# Fitting a helical minibinder to a Ceratobasidium theobromae effector

How can a helical binder cover exposed aromatic rings while also suiting the charged and polar groups between them? That is the problem posed by this site, formed largely of strands and loops, on a putative effector protein from Ceratobasidium theobromae. Every structure and outcome here is predicted; nothing has been measured.

Target sequence: MQLINFLAFVGTSFLALGGVQAAENFRATCKDIKLKSNTVLQASCQKADGKYSSSSLDLNKCIVNNNWKLQCQANGNFGNSCRNCSYQDFGALYCYCDPGSNFASINLDTCIGNNNGQLFCFL

Starting binder, 94 residues: MSKEEMRKYVKKIPPEQRKEILEKLLEFKKEMENKSPEEREKEEDKFIPEMQKYLVELAEEHKDDKAIVAAFIAIAANLRDKMDLIIEVLKELQ

In silico complex, binder last:
Amino acid sequence: MQLINFLAFVGTSFLALGGVQAAENFRATCKDIKLKSNTVLQASCQKADGKYSSSSLDLNKCIVNNNWKLQCQANGNFGNSCRNCSYQDFGALYCYCDPGSNFASINLDTCIGNNNGQLFCFL
Amino acid sequence: MSKEEMRKYVKKIPPEQRKEILEKLLEFKKEMENKSPEEREKEEDKFIPEMQKYLVELAEEHKDDKAIVAAFIAIAANLRDKMDLIIEVLKELQ
């Protein structure tokens, strides 16, 4: 029955049933998070059944570079102007972006979710 | 980032560099006291990139210590949105 799912308090509830609701805080249900090829986020993310599956997401689909301000935006293609990107375990993507090759960063928890083991842009 | 999370990272920075970072942030905040929100935003747009460059240069000086590098990046990444939190944590660690 779905009564327990109404405890699903946004962003913090799990549960064994719903560890895979489209959660905006992907770090709560994903592990082994890393960045590849400058723009591709990889992680092992928990499915509804509690098992983990490997997922990749091209962050160009989720992020724009607006003069060193990385922001959530569908198909923002930040990789066209940002290079030498890295991921830090506190949830930050950071890069050096045009103009001027300046530091730019974003907390990926604001843009990235987990839907049944699959990373997606939570816009 | 929570205050407790920020504190975990920032405490890894050597005390003398924590003090220098704090002094730069406090000087900036003092300069902003009598400015309008629009003026503050313009001054932030000049200060933030320069401060981030400084923090990245410090991180490169410690490139062999991932924990210290992560600490400088944590400050740089949160500088625009959480400057007051960073100042609070730095004061507490003094």

At the start, binder M1, Y9 and A74 rest against target F90, while binder Q52, V56, I73 and A76 gather around target F103. Binder R80 lies beside target K69.

## Helices 3 and 4 along the target's strands

Does the P49R, A76I variant gain or lose affinity compared with the starting design?

It loses predicted affinity and is set aside. Position 49, in helix 3, has no steady target contact with either side chain. In helix 4, I76 meets target F103, as alanine already does. The branched side chain may fit less well, but the two mutations cannot be judged separately.

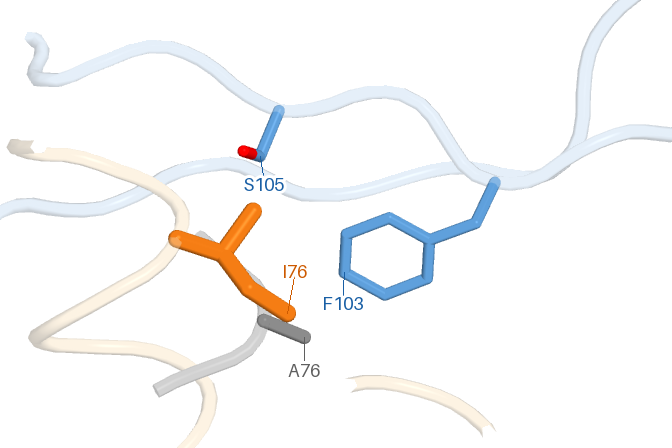
A76I beside target F103 and S105, with the old side chain gray, the new one orange and target residues blue. Each close-up shows one of several predicted models, with close polar atoms joined by dashes; only those that persist from model to model count as bonds in the text.

Does V69F strengthen or weaken the complex?

It strengthens the modelled complex and is carried forward. Valine at this helix 4 position makes no lasting contact, whereas phenylalanine just reaches target Q88 and Y94. Binder A77 also gains contact with target F90, although binder V56 and I73 leave target Y96 and F103, respectively. The ring's longer reach probably helps.

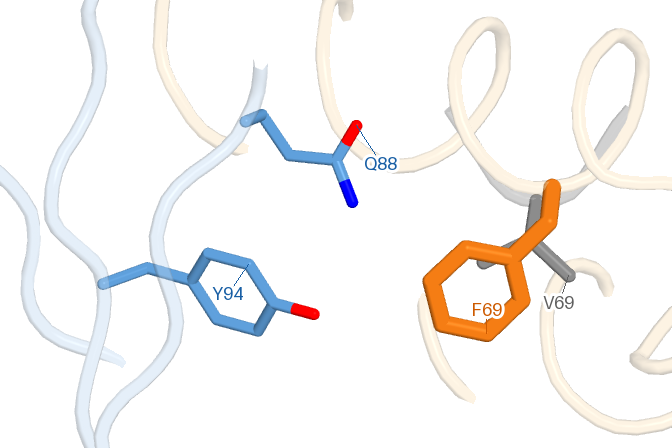
V69F with target Q88 and Y94.

## Helix 1 and the wider binding face

Would E5I with Y9V be a step backward?

Yes, predicted binding worsens greatly. In helix 1, E5 forms a salt bridge with target R27, which isoleucine trades for a glancing contact with target F90. V9 still meets that ring but offers less surface than tyrosine, and the binder shifts position. Either mutation could be costly, and neither is kept.

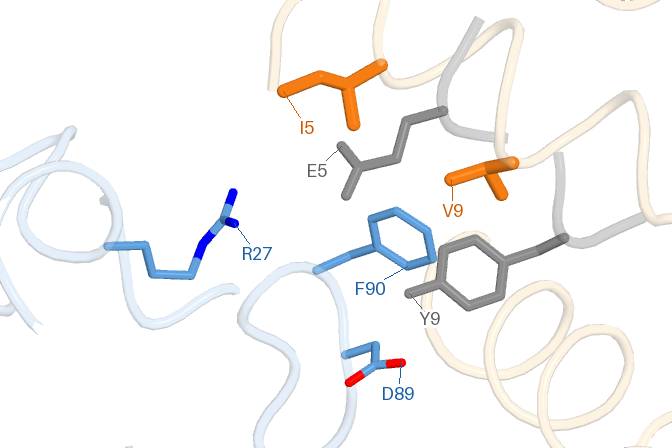
E5I and Y9V with target R27, D89 and F90.

Does the P49Q, F69H variant gain or lose affinity relative to the best design so far?

It loses computed affinity. Q49 lies against target W68, replacing proline's faint contact with target N102. H69 still grazes target Y94 but no longer reaches target Q88. Histidine's smaller, more polar ring may be a poor substitute, or proline's rigidity may be missed.

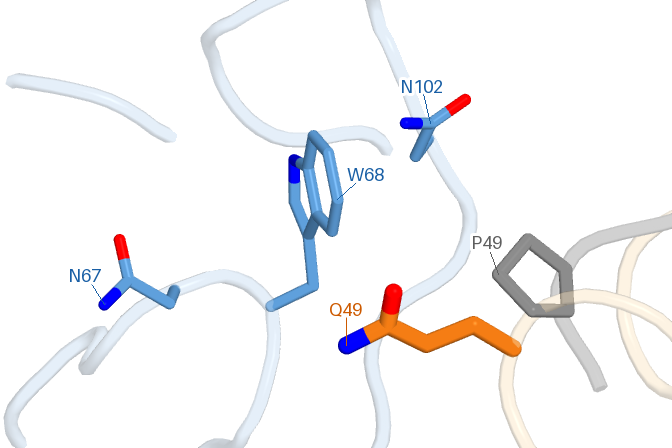
P49Q with target N67, W68 and N102.

Does Q52N with D65N strengthen or weaken the complex?

It is predicted to do neither, and the pair is not adopted. The shorter amide at 52, in helix 3, still meets target F103, while loop position 65 has no steady contact before or after. Binder V56 and I73 regain target Y96 and F103, perhaps offsetting the loss of binder E5's salt bridge.

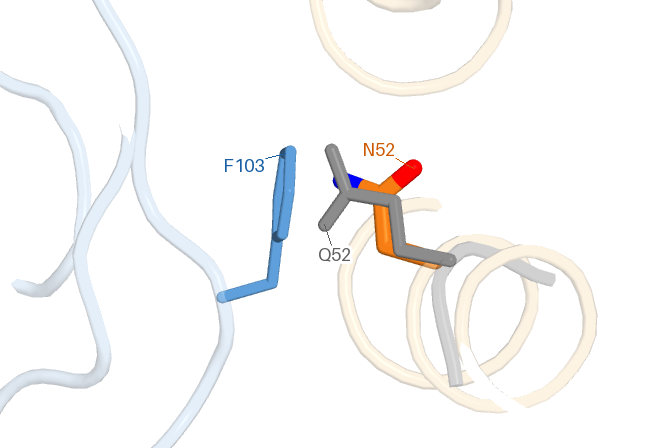
Q52N with target F103.

Would A76L with R80Q set this binder back?

Yes, modelled binding worsens. Q80, in helix 4, removes a positive charge beside target K69 but only brushes that lysine. L76 stays against target F103, while binder Q52 leaves that ring and binder A77 loses its contacts with target F90 and S105. Crowding by leucine is plausible but not isolated.

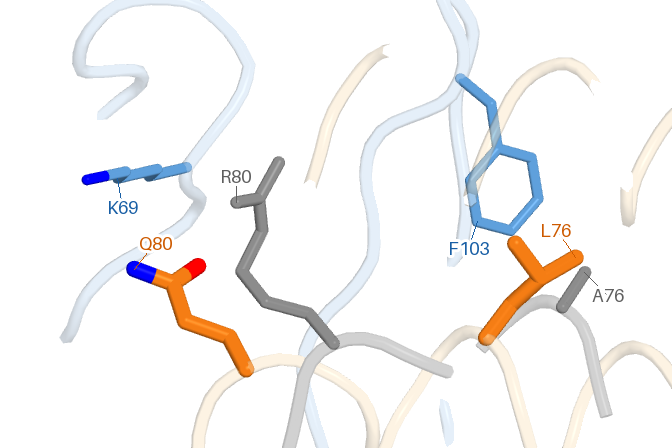
A76L and R80Q with target K69 and F103.

Is affinity gained or lost with Y9N and F69H?

Predicted affinity is lost. Tyrosine's packing against target F90 dwindles to a light touch with asparagine, and binder A77 leaves that ring too. H69 grazes target Q88 and Y94 much as phenylalanine does. Poorer cover of target F90 may matter, though F69H also appears in an earlier losing pair.

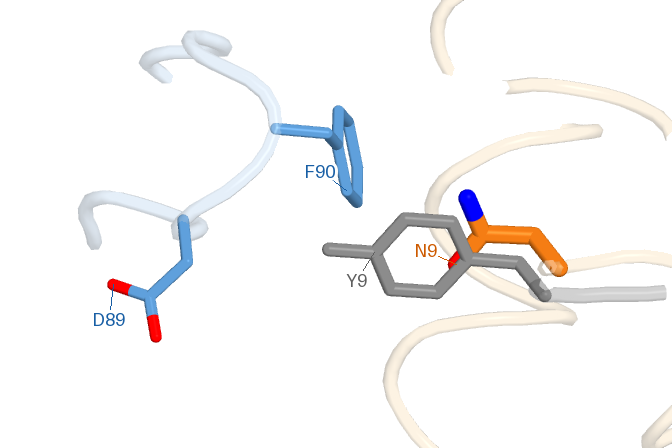
Y9N with target D89 and F90.

Do E5V and Q52Y together tighten or loosen the complex?

They are expected to loosen it. Valine gives up the salt bridge to target R27 and finds no replacement. Y52 meets target F103, as glutamine does, while binder I73 loses target Q88. The missing charge, the added bulk or both could be responsible.

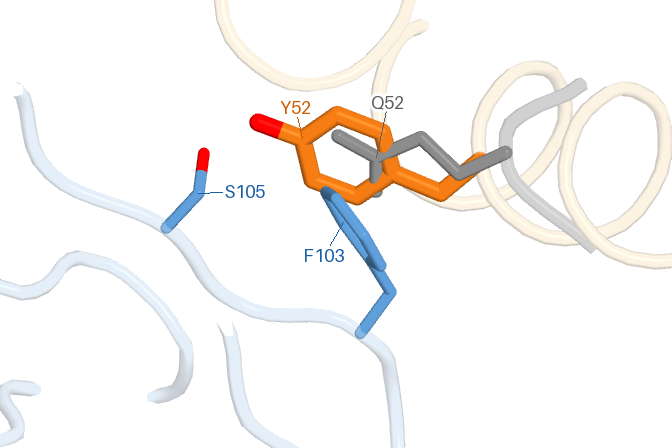
Q52Y with target F103 and S105.

Would E5R alone be a step backward?

Yes, computed binding worsens. The salt bridge to target R27 gives way to two neighbouring positive charges, with no contacts changing elsewhere. Replacing attraction with repulsion is the likely cost. The best design so far still carries only V69F.

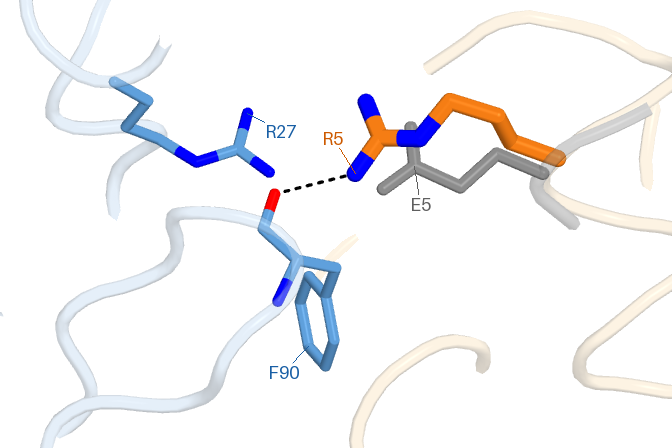
E5R with target R27 and F90.

## Around target W68, K69 and S105

Does the Q52N, R80Q variant gain or lose affinity?

It gains predicted affinity, and both mutations are kept. N52 stays against target F103, and Q80 rests on target K69 without arginine's like charge. Binder D45 now forms a salt bridge with that lysine, and binder I48 and P49 settle against target W68 and N102, although binder E5's bridge is lost.

Relief of repulsion is a reasonable inference, but neither mutation is tested alone. R80Q also belongs to the losing pair with A76L, so the accompanying mutation matters.

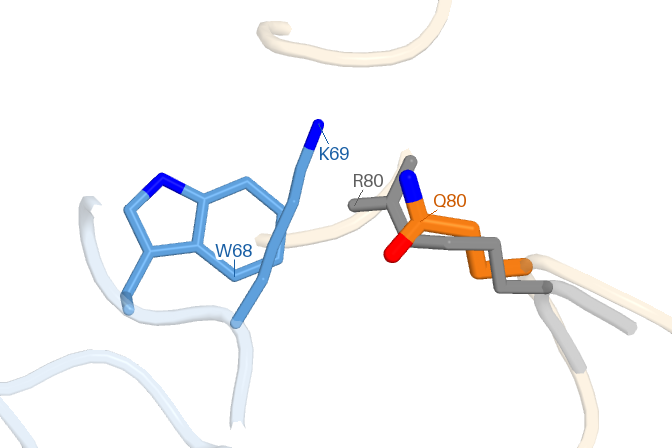
R80Q with target W68 and K69.

Does A77S strengthen or weaken the complex?

Neither; predicted strength is about the same, and alanine stays. In helix 4, A77 already touches target F90 and hydrogen bonds to target S105 through its backbone. Serine engages the same partners, so its hydroxyl seems to add little. Binder P49 loses its packing against target N102.

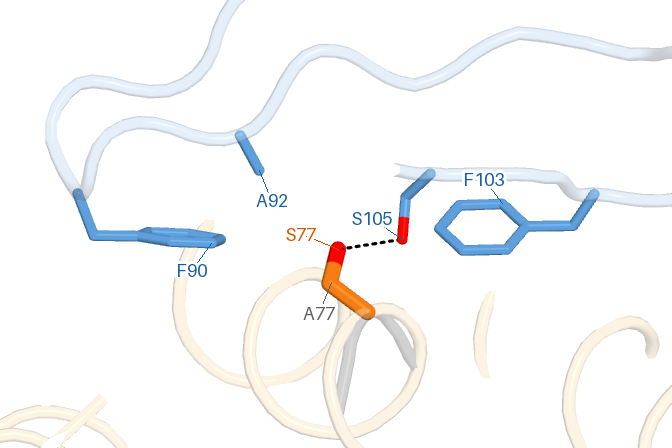
A77S with target F90, A92, F103 and S105.

Would A70H with Q80E be a setback?

Yes, a large one in predicted binding. In helix 4, A70 only skims target Q88 and F90, whereas histidine packs against both and hydrogen bonds to the glutamine. E80 adds a salt bridge to target K69 and a hydrogen bond to target Q71.

However, the binder shifts, and its I48, P49 and I73 lose packing against target W68, N102 and Q88, respectively. The new polar bonds may come at the expense of overall fit, though which mutation is responsible is unclear.

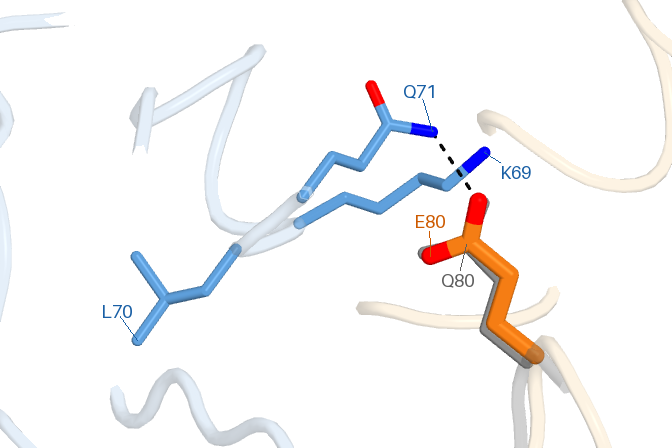
Q80E with target K69, L70 and Q71, the old binder superimposed on the new pose.

Does P49A gain or lose affinity compared with the best design so far?

It loses a great deal of modelled affinity. By now proline lies against target W68 and N102. Alanine holds neither, and binder I48 also loses target W68. The proline ring probably supplies packing surface and may shape this stretch of helix 3.

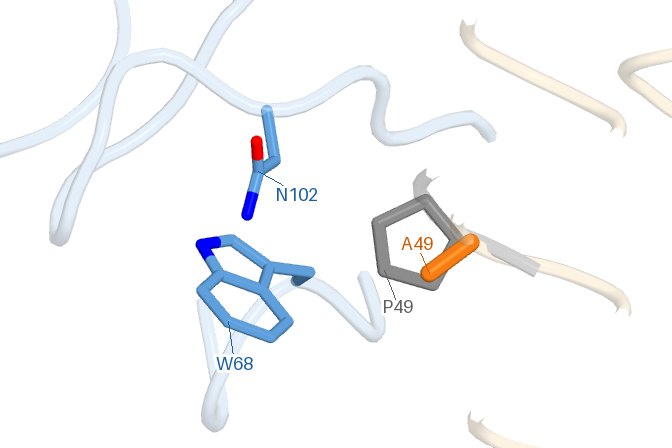
P49A with target W68 and N102.

## Target F103 and its strand

Does V56G with A59L strengthen or weaken the complex?

It strengthens the computed complex, and both mutations are carried forward. Along helix 3, position 56 goes from packing against target F103 to grazing it, while position 59, previously without steady contact, puts leucine against the ring. Glycine may make room for leucine, though their contributions are not separated.

The binder also shifts. Its E5 and E44 form salt bridges with target R27 and K69, and its I48 moves from target W68 to K69. Binder P49 and A77 lose target N102 and F90.

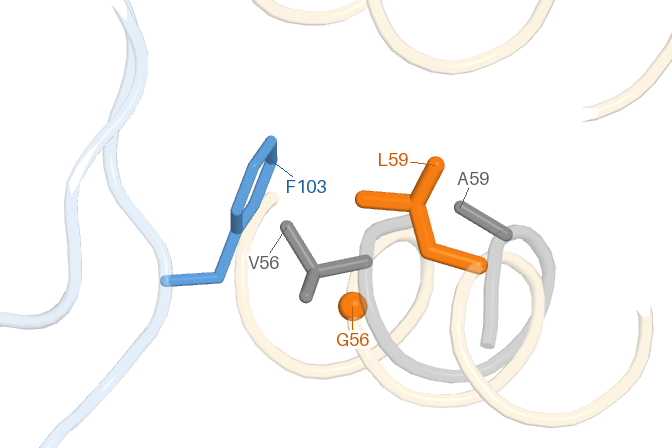
V56G and A59L with target F103, the old binder superimposed on the new pose.

Would L59F be a step backward?

Yes, predicted binding worsens. Phenylalanine meets target F103 just as leucine does, so the contacts do not explain the decline.

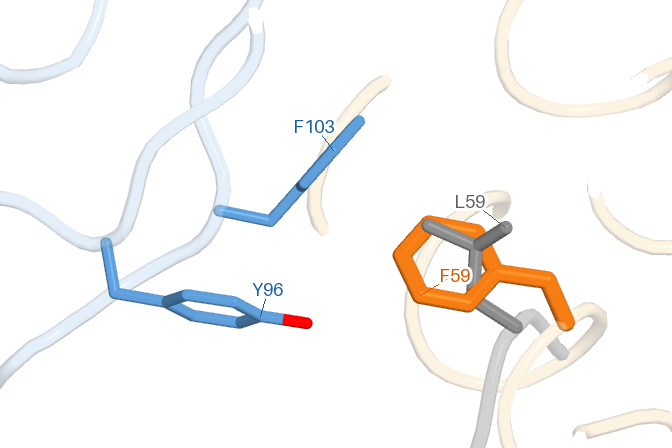
L59F with target Y96 and F103.

Is affinity gained or lost with L59Y?

Computed affinity falls sharply. Leucine's contact with target F103 disappears, and tyrosine finds no steady partner. Its rigid ring and polar hydroxyl may be hard to accommodate here, and leucine stays.

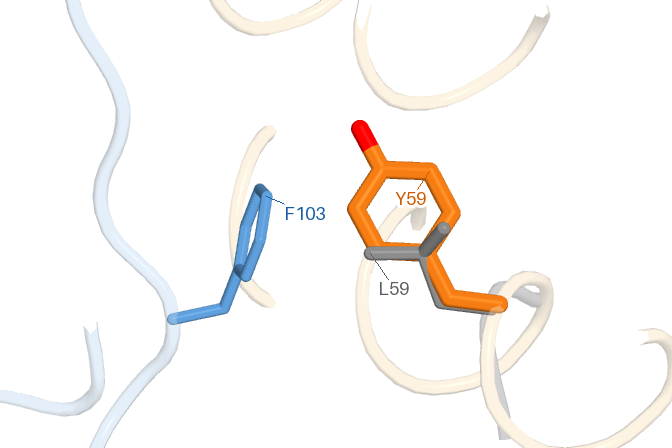
L59Y with target F103.

Does A77T strengthen or weaken the complex?

It greatly weakens the modelled complex. Alanine now nestles against target A92, I106 and N107, with a backbone-to-backbone hydrogen bond to the last. Threonine keeps the packing but bonds to target S105 instead. Binder E5 and E44 lose their salt bridges, and binder N78 loses its hydrogen bond to target N107. Since serine is tolerated in an earlier pose, threonine's branching may be the difficulty.

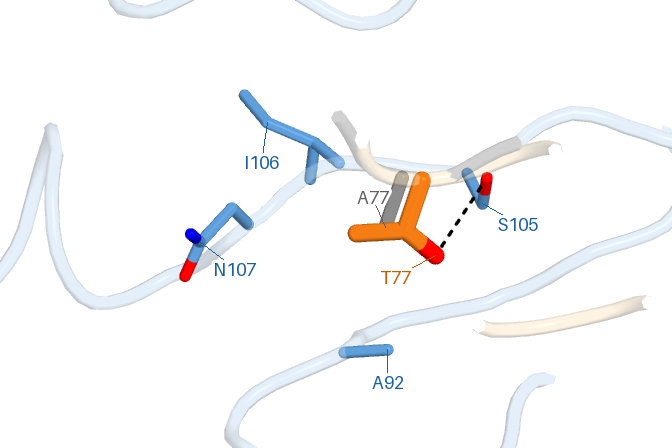
A77T with target A92, S105, I106 and N107.

## The whole interface

The best design overall carries Q52N, V56G, A59L, V69F and R80Q, and is predicted to bind far better than the start.

Final sequence: MSKEEMRKYVKKIPPEQRKEILEKLLEFKKEMENKSPEEREKEEDKFIPEMNKYLGELLEEHKDDKAIFAAFIAIAANLQDKMDLIIEVLKELQ

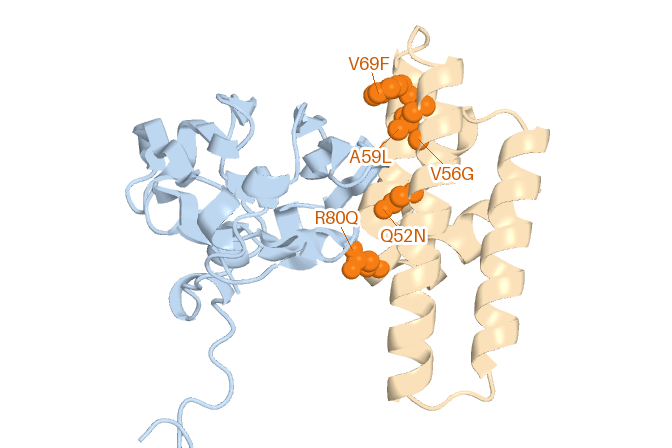
The final complex, with the target pale blue, the binder pale orange and side chains that differ from the start as orange spheres.

The predictions favor close cover of the target's aromatic rings. Binder M1, Y9, I73 and A74 cover target F90; binder N52, L59, I73 and A76 surround target F103. Proline suits binder position 49 beside target W68, and phenylalanine suits binder position 69 beside target Y94.

They also favor acidic or neutral partners for the target's positive charges: binder E5 for target R27, and binder E44, D45 and Q80 for target K69. A small residue at binder position 77 appears to let its backbone and neighbouring N78 hydrogen bond to target N107.

On the binder, the predictions argue against arginine at 5, alanine at 49, aromatic rings at 59 and threonine at 77. Paired mutations suggest, less firmly, avoiding bulk at 76, smaller residues at 9, histidine at 69, and H70 combined with E80.